User: The site on this STAS domain protein from Planctomycetaceae poses a mixed chemical problem: nonpolar side chains lie between arginines on one side and small hydroxyl-bearing residues on the other. How does a helical minibinder accommodate them all?

Target sequence: MESRFFKIAVDEDVARVDVLRDRLTEEDNIEEFGQELTSLVEKQKVTRIVLNMERVKYFTSSVIGKLIMLHRRMSRSDGQMVLANLPPEAEEILSTSQLLTYFNTSATDNGANSGVQA

Starting binder: MSEEEREERLDRIDELFERLQNMFEYARENGKAPTKEQKKEVIELMEEMEEEDPELGKLAKALVEAFAKEVRERRERRRRR

The two are predicted to dock like this:
């Protein structure tokens, strides 16, 4: 499934979501962004959402709010949301706001930490 | 804490968060810097969120700071263009 925001592949109860935008600002329909994410939980019955953020260099407080709400929604249903492959710019946005540790994050490719293997 | 109390707390947290988001949306629609009354309401909401949970206070602070930066950058672009 693909929209202007996402390319989504659902396998059983796991949704792998590629975020297609490099910037998510008020010029985008952020309400639609949030609603598409929420439908994965409510309509597809997924319990694990992996958001591939590798393209996302910048996002606004609206997007942060939607991510927090999805994180909370998943936690209330004993599921998990993971922010994967955060580029340095996106990490800095979350780190500056002290939100980086609030979210579940992973590096699908640890190449950014050359010489360190999981 | 009972399951009912936990659910009530979670619902309250979601409500506070939604109120904050609605205030941001209202400010964006008007295309203006926040008024004195809006700033006061945001501060009160942040205090309420922090009293509920210190981590919620951090979330509120993060969102308010991000929003304030967006507003300042928008005004600076308009003045310099």
């Amino acid at each position: 499934m693909e929209s202007r925001f996402f390319k989504i592949a659902v396998d059983e109860d796991v949704a792998r979501v590629d975020v297609l935008r490099d910037r998510l600002t008020e010029e985008d329909n952020i309400e639609e962004f949030g609603q598409e994410l929420t439908s994965l939980v409510e309509k597809q019955k997924v319990t694990r959402i992996v958001l591939n953020m590798e393209r996302v260099k910048y996002f606004t407080s609206s997007v942060i709010g939607k991510l927090i709400m999805l994180h909370r929604r998943m936690s209330r249903s004993d599921g998990q949301m993971v922010l994967a492959n955060l580029p340095p710019e996106a990490e800095e946005i979350l780190s500056t706001s002290q939100l980086l540790t609030y979210f579940n994050t992973s590096a699908t490719d640890n190449g950014a930490n050359s010489g360190v293997q999981a | 804490m009972s399951e009912e109390e936990r659910e009530e707390r979670l619902d309250r947290i979601d409500e506070l968060f939604e109120r904050l988001q609605n205030m941001f949306e209202y400010a964006r629609e008007n295309g203006k810097a926040p008024t004195k009354e809006q700033k006061k309401e945001v501060i009160e909401l942040m205090e309420e969120m922090e009293e509920e949970d210190p981590e919620l206070g951090k979330l509120a602070k993060a969102l308010v700071e991000a929003f304030a930066k967006e507003v300042r950058e928008r005004r600076e672009r308009r003045r310099r263009r």

Advisor: It starts with helices 1 and 3 laid against the site. Each binder mutant is compared with the baseline, the best design so far. All structures and outcomes here are computed predictions, untested by experiment.

User: Binder Leu63 rests against target Ser61, Ile64 and Gly65, while Lys69, also on helix 3, has no steady partner. How would binding shift with L63F+K69Q?

Advisor: It would probably strengthen. Phe63 keeps the same partners, and Gln69 makes no steady contact. The broad ring may better cover the surface over target Gly65, which has no side chain, though either mutation could contribute. This mutant becomes the baseline.

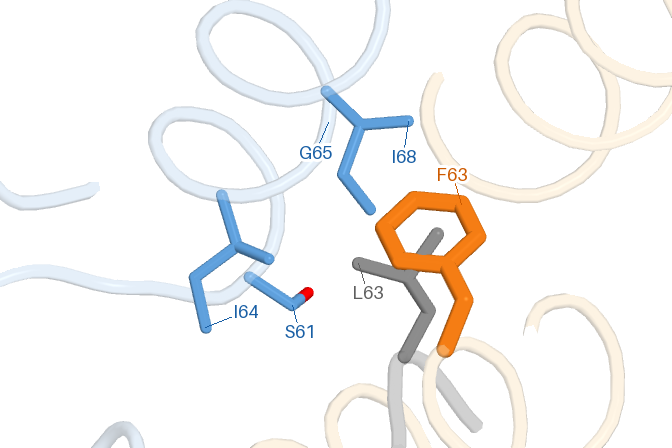
L63F near target Ser61, Ile64, Gly65 and Ile68, with the old side chain gray, the new one orange and target residues blue. Throughout, dashed lines are the polar contacts of just the one model drawn; the text follows the consensus of the predictions, so the two can differ.

User: Binder Asp14 touches target Met69 and forms salt bridges with Arg72 and Arg76. Binder Glu70 meets target Thr60 and hydrogen-bonds to Ser61, which Phe63 also touches. How does D14F+F63W+E70P change affinity?

Advisor: It probably lowers it sharply. No reliable bound arrangement emerges, so contacts cannot explain the loss. Removing the carboxylates, enlarging the ring and putting proline in a helix are all plausible costs.

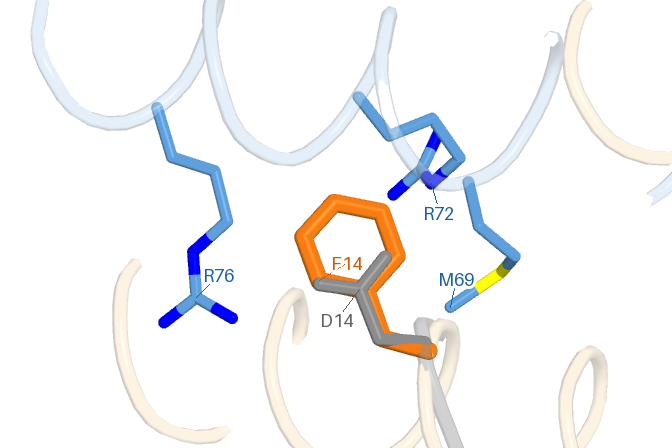
D14F overlaid on the earlier pose, with target Met69, Arg72 and Arg76.

User: Binder Ile13, beside Asp14, leans on target Arg72, and Leu59 meets target Ile68 and Tyr102. Does I13L+D14E+L59I reduce binding?

Advisor: Yes, predicted binding falls greatly. The binder shifts: Glu14 pairs only with target Arg72, Leu13 grazes target Leu99, and Ile59 meets target Gln98, Leu99 and Tyr102. Helix 1 loses its hold on target Arg76, suggesting that preserving charge does not guarantee preserving geometry.

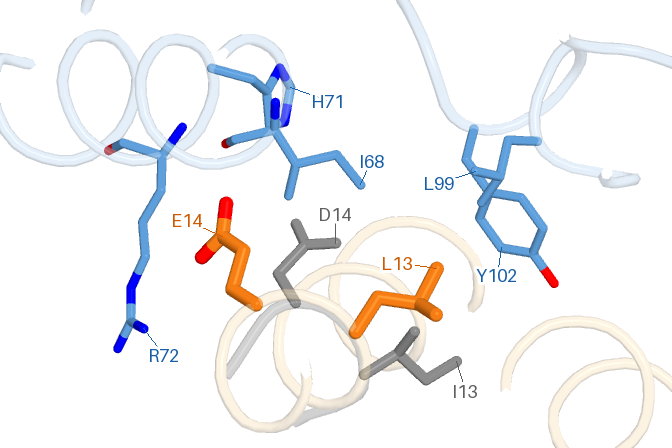
D14E and I13L, with the old binder overlaid on the new pose, near target Ile68, Arg72 and Leu99.

User: Binder Arg28 hydrogen-bonds to target Ser61 and touches Ser62. Leu56 has no steady partner, and Leu59 still meets target Ile68 and Tyr102. Say what R28V+L56F+L59I does to the interaction.

Advisor: It is predicted to tighten it substantially. Phe56 reaches target Ile68 and Arg72, Ile59 adds target Leu99, and Val28 touches target Glu26. Fuller coverage of the nonpolar patch is a likely reason, although no mutation can take sole credit. All three enter the baseline.

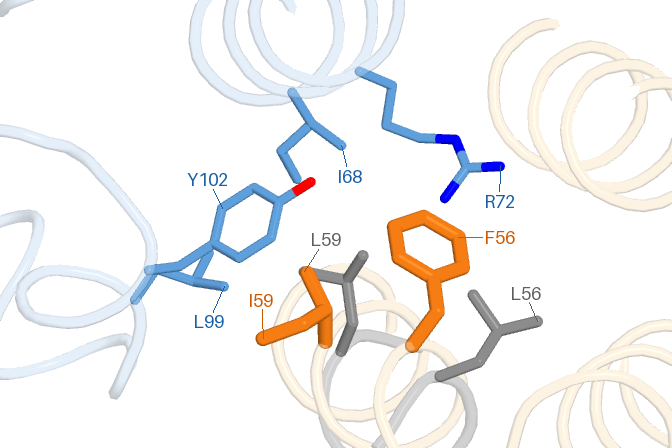
L59I and L56F with target Ile68, Arg72, Leu99 and Tyr102.

User: Binder Met23, Glu29 and Asn30, on helix 1, make no lasting target contact. In which direction does M23I+E29L+N30A push binding?

Advisor: Upward, in the prediction. The replacements make no lasting contact either, and binder Gln21 loses a hydrogen bond to the backbone of target Ser62, so the interface does not explain the gain. The binder's own fold may benefit, since alanine suits helices better than asparagine. This is the new baseline.

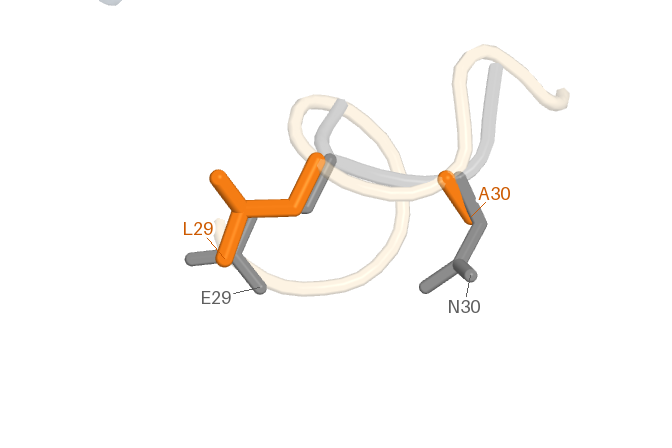
E29L and N30A, with no target residue near enough to draw.

User: Binder Asp14 pairs with the target arginines, Phe56 covers target Ile68 and Arg72, and Ala66 grazes target Ser61 and Ser97. How would binding shift with D14R+F56Y+A66T?

Advisor: It would likely weaken greatly. The binder sits differently, with Arg14 and Tyr56 against target Thr96, and Thr66 against target Ile68. A positive charge facing the arginines may make the original arrangement unfavorable.

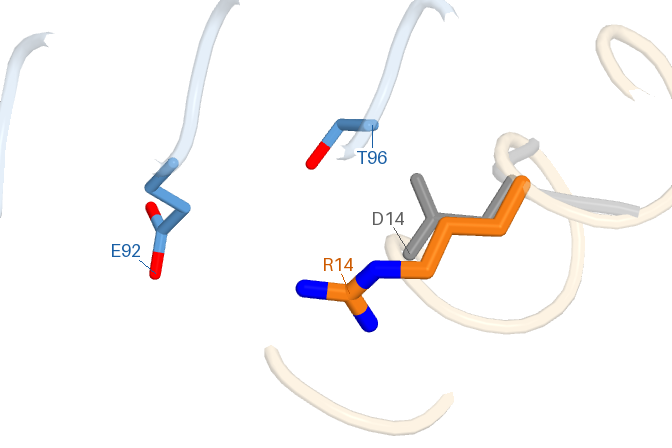
D14R, with the old binder overlaid on the new pose, near target Glu92 and Thr96.

User: Binder Gln21 hydrogen-bonds to the backbone of target Gly65, Phe56 covers target Ile68, and Glu70 bonds to target Ser61. How does Q21D+F56Q+E70P change affinity?

Advisor: It probably lowers it a great deal. Asp21 gains a salt bridge to target Lys66 and Gln56 a hydrogen bond to target Arg72, but Pro70 has no steady partner. The new polar contacts apparently cannot offset losing the ring and the glutamate.

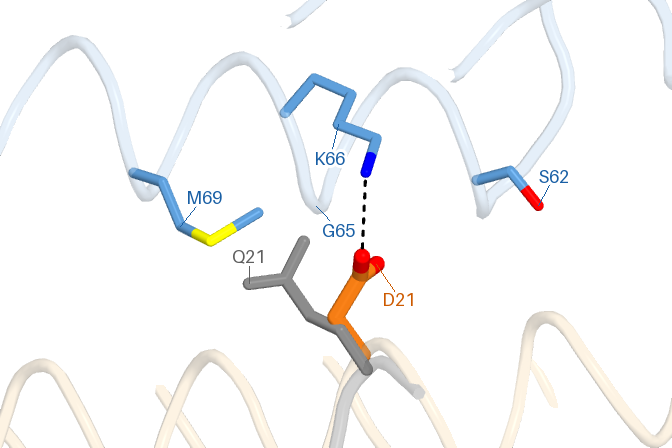
Q21D with target Ser62, Gly65, Lys66 and Met69.

User: Binder Glu7 pairs with target Arg76, Ala66 grazes target Ser61 and Ser97, and Phe67 lies on target Ser61 and Ser62. Does E7V+A66M+F67G reduce binding?

Advisor: No, predicted binding holds, and the baseline stays. Val7 and Gly67 hardly reach the target, while Met66 settles against target Thr60, Ser61 and Ile64. Either the lost contacts matter little or the new ones compensate.

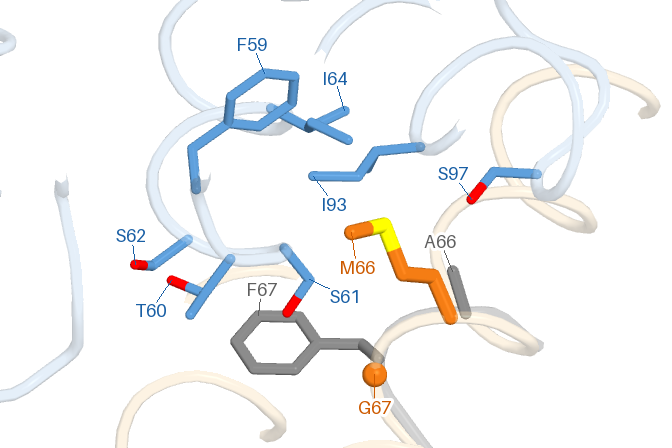
A66M and F67G near target Thr60, Ser61, Ser62 and Ile64.

User: Binder Asp11 forms a salt bridge with target Arg76, and Phe56 lies against target Ile68 and Arg72. Say what D11S+F56Y does to the interaction.

Advisor: It is expected to loosen it considerably. Ser11 has no steady partner, and Tyr56 hydrogen-bonds to target Arg72 but leaves Ile68. The hydroxyl may draw the ring off the nonpolar surface, though that cannot be separated from the change at 11.

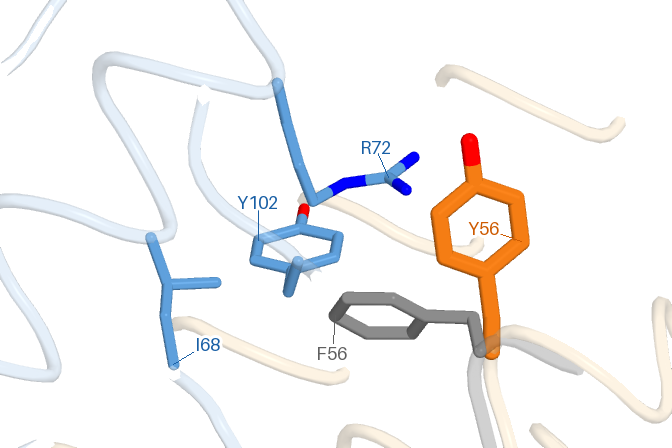
F56Y with target Ile68, Arg72 and Tyr102.

User: Binder Ile13 touches target Arg72. Glu70 hydrogen-bonds to target Ser61 but sits near the like charge of target Glu26. In which direction does I13L+E70I push binding?

Advisor: Steeply downward, as modelled. Leu13 only brushes target Arg72. Ile70 touches target Thr60 and Ser61, but its side chain cannot hydrogen-bond. Neither removing the repulsion nor gaining bonds from the binder backbone to that serine seems to cover the losses.

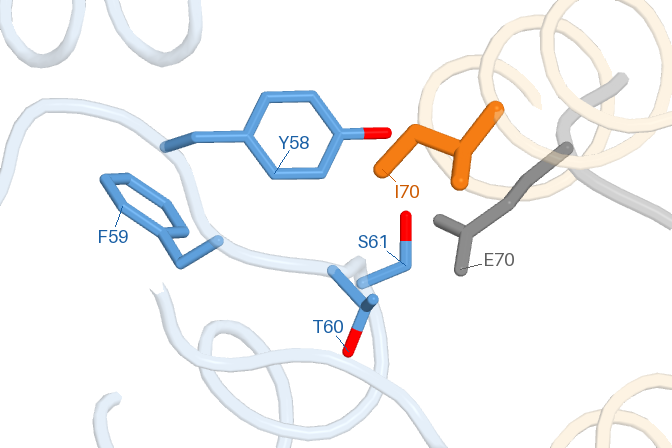
E70I with target Tyr58, Phe59, Thr60 and Ser61.

User: Binder Phe17 covers target Gly65, Ile68 and Met69, while Gln21 and Glu70 bond to target Gly65 and Ser61, respectively. How would binding shift with F17E+Q21M+E70F?

Advisor: It would likely weaken severely. The binder has no dependable placement, leaving no contacts to interpret. A charge facing nonpolar surface and the loss of hydrogen-bonding groups could both contribute.

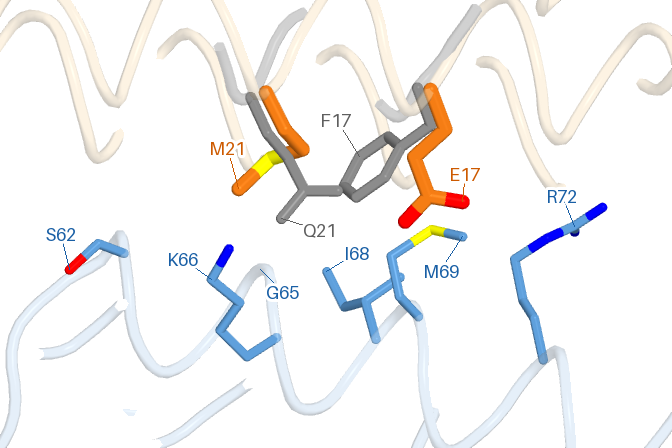
Q21M and F17E overlaid on the earlier pose, near target Gly65, Ile68 and Met69.

User: Binder Asp11 pairs with target Arg76, Glu18 has no steady partner, and Phe63 covers target Ile64, Gly65 and Ile68. How does D11T+E18W+F63N change affinity?

Advisor: It probably lowers it sharply. Trp18 reaches target Met69, but Thr11 and Asn63 only skim the target. Small, polar asparagine likely leaves exposed the surface that the ring shields from water.

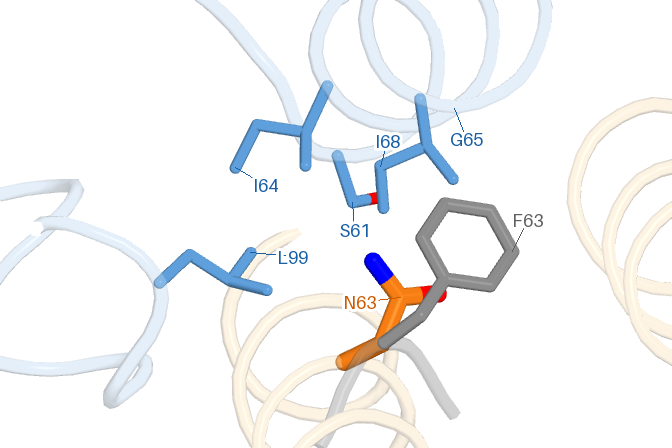
F63N near target Ser61, Ile64, Gly65 and Ile68.

User: Binder Glu7 pairs with target Arg76, Asp14 with both target arginines, and Gln21 bonds to target Gly65. Does E7L+D14M+Q21M reduce binding?

Advisor: Yes, a large drop is predicted, with no trustworthy bound structure. Helix 1 gives up polar groups that may position it. Since the mutant containing E7V holds up, the changes at 14 and 21 are the likelier causes.

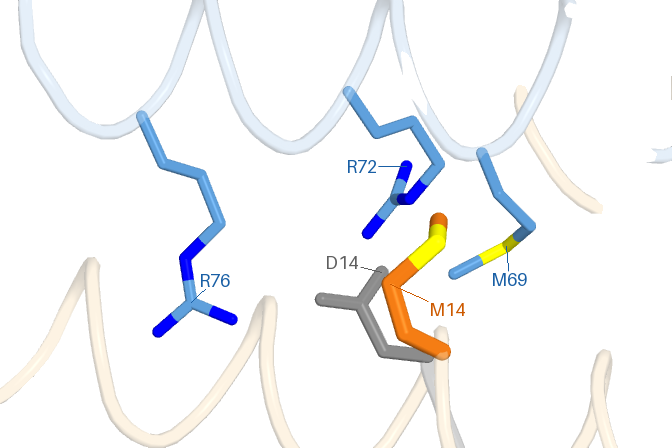
D14M overlaid on the earlier pose, with target Met69, Arg72 and Arg76.

User: Binder Phe17 spans target Gly65, Ile68 and Met69, Ile59 meets target Leu99 and Tyr102, and Glu70 bonds to target Ser61. Say what F17Q+I59L+E70D does to the interaction.

Advisor: It loosens the modelled interaction greatly. Asp70 retains the serine hydrogen bonds, but Gln17 no longer covers target Gly65, and Leu59 trades target Leu99 for Ile68, which binder Phe56 leaves. Poorer nonpolar packing is a plausible explanation.

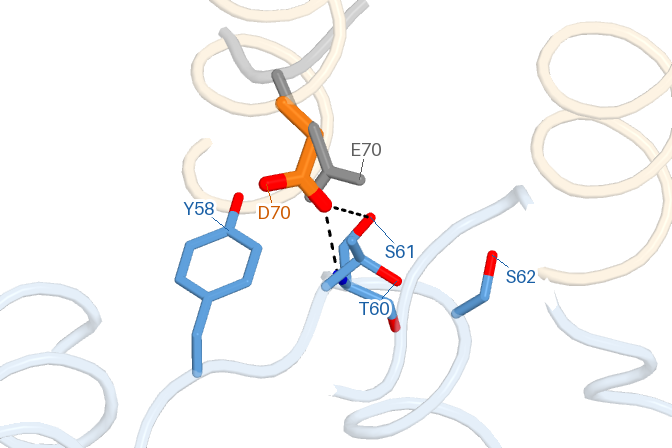
E70D with target Tyr58, Thr60, Ser61 and Ser62.

User: Binder Phe17, Gln21 and Phe63 all touch target Gly65. In which direction does F17Y+Q21I+F63V push binding?

Advisor: Far downward, by prediction. Tyr17 meets target Ile68 and Arg72, Ile21 touches target Gly65 and Met69 without the hydrogen bond, and Val63 scarcely reaches the target. Binder Phe56 also loses its contacts, suggesting that the rings fit as a group.

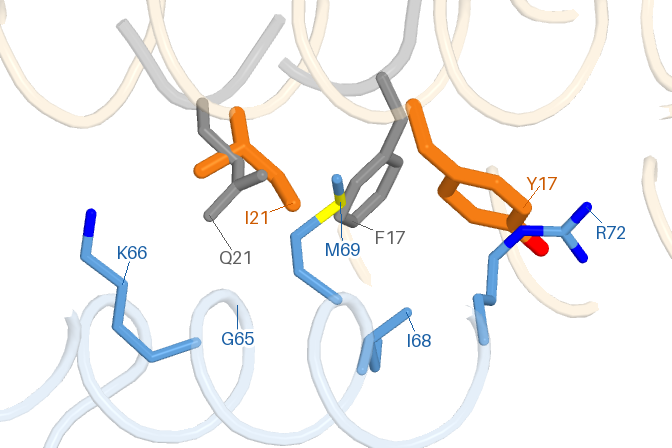
F17Y and Q21I near target Gly65, Ile68, Met69 and Arg72.

User: Binder Ile13 touches target Arg72, Phe56 meets target Ile68 and Arg72, and Glu18 lacks a steady partner. How would binding shift with I13L+E18Q+F56Y?

Advisor: It would likely weaken. Leu13 loses contact, and Gln18 merely brushes target Lys66. Tyr56 again gives up target Ile68 while hydrogen-bonding to Arg72, which supports the idea that this is a poor exchange.

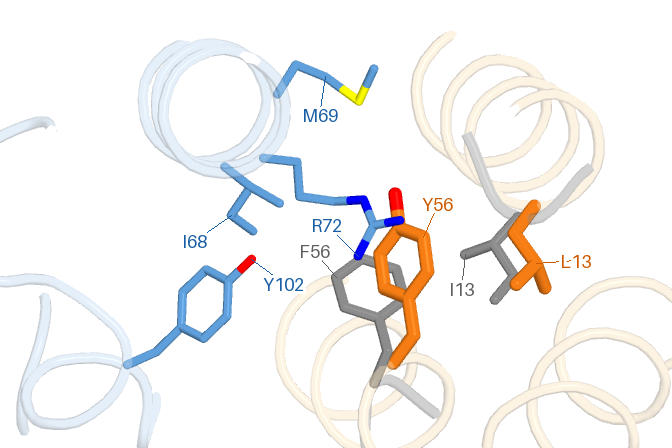
F56Y and I13L with target Ile68, Met69, Arg72 and Tyr102.

User: Binder Ala62 sits against target Leu99, along the helix from where Phe56 meets target Ile68 and Arg72. How does F56Q+A62L change affinity?

Advisor: It probably lowers it substantially. Gln56 hydrogen-bonds to target Arg72, and Leu62 touches target Gln98 and Leu99. Losing the ring is a likely cost, though extra bulk at 62 might also hurt.

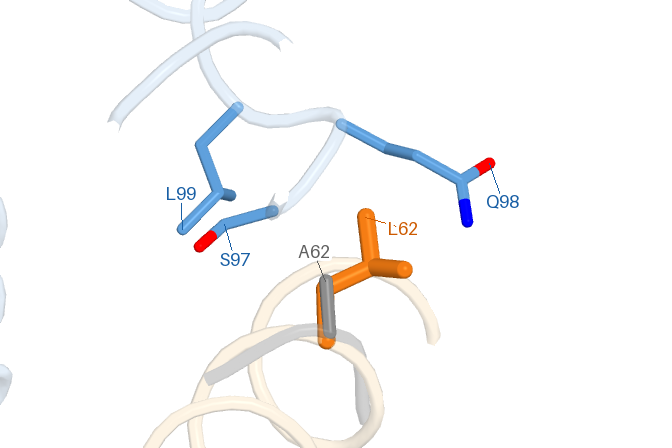
A62L with target Ser97, Gln98 and Leu99.

User: Binder Asp11 pairs with target Arg76, and Phe67 rests on target Ser61 and Ser62. Does D11I+F67A reduce binding?

Advisor: No, binding is expected to hold, and the baseline is unchanged. Both replacements make only glancing contact. The salt bridge and this ring appear dispensable here, perhaps because binder Glu7 and Asp14 still engage target Arg76, and Phe63 picks up target Ser61.

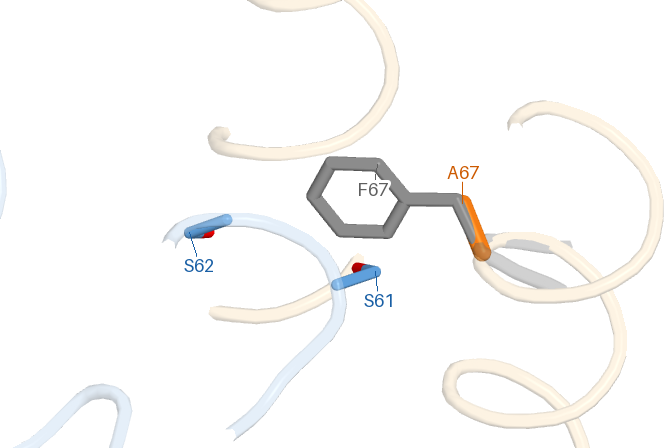
F67A with target Ser61 and Ser62.

User: Binder Leu10 lies along target Arg76, and Phe56 against target Ile68 and Arg72. Say what L10Y+F56E does to the interaction.

Advisor: It is predicted to loosen it. Tyr10 still touches target Arg76, while Glu56 forms a salt bridge with target Arg72 but loses Ile68. Even a complementary charge seems a poor substitute for nonpolar coverage here.

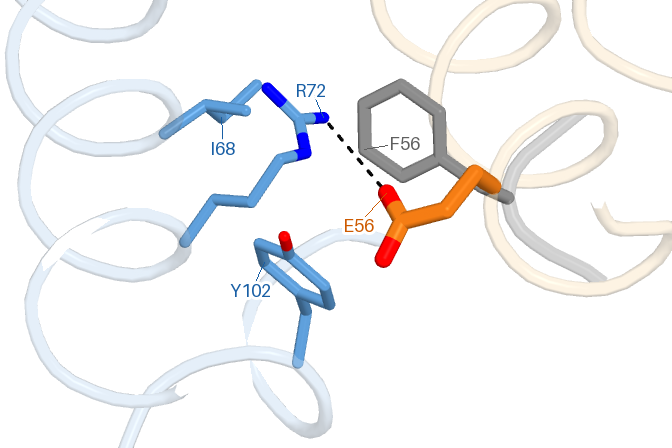
F56E with target Ile68, Arg72 and Tyr102.

User: Which design comes out best, and what does this target want from a binder?

Advisor: The best carries L63F+K69Q, R28V+L56F+L59I and M23I+E29L+N30A, and is predicted to bind far better than the start.

Final binder: MSEEEREERLDRIDELFERLQNIFEYAVLAGKAPTKEQKKEVIELMEEMEEEDPEFGKIAKAFVEAFAQEVRERRERRRRR

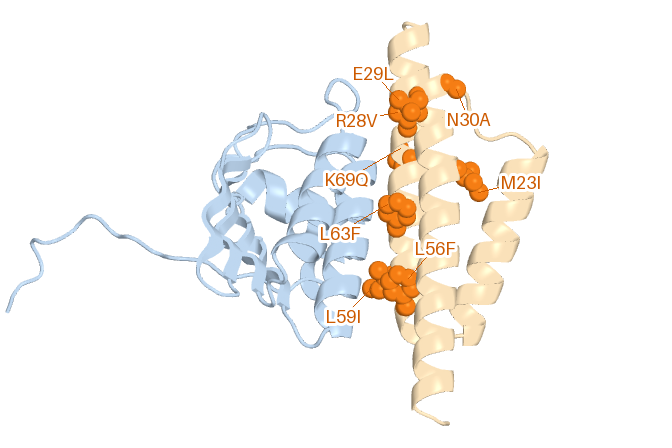
The final complex, with the target pale blue, the binder pale orange and side chains that differ from the start as orange spheres.

Because every mutant combines changes, preferences at single positions are inferences. The predictions favor a nonpolar center, with phenylalanines at binder positions 17, 56 and 63 around target Ile68, and Ile59 and Ala62 against target Leu99. Around it, they favor well-placed polar groups: binder Asp14 pairing with target Arg72 and Arg76, Gln21 bonding to the backbone of target Gly65, and Glu70 bonding to target Ser61. Binder Ile13 keeps a contact with target Arg72 that leucine largely loses.

Binder positions 7, 11 and 67 appear more forgiving, at least in some combinations. The predictions argue against removing or reversing the charge at 14, placing proline or nonpolar side chains at 70, and exchanging the central rings for smaller or more polar groups, even when those offer a new hydrogen bond or salt bridge.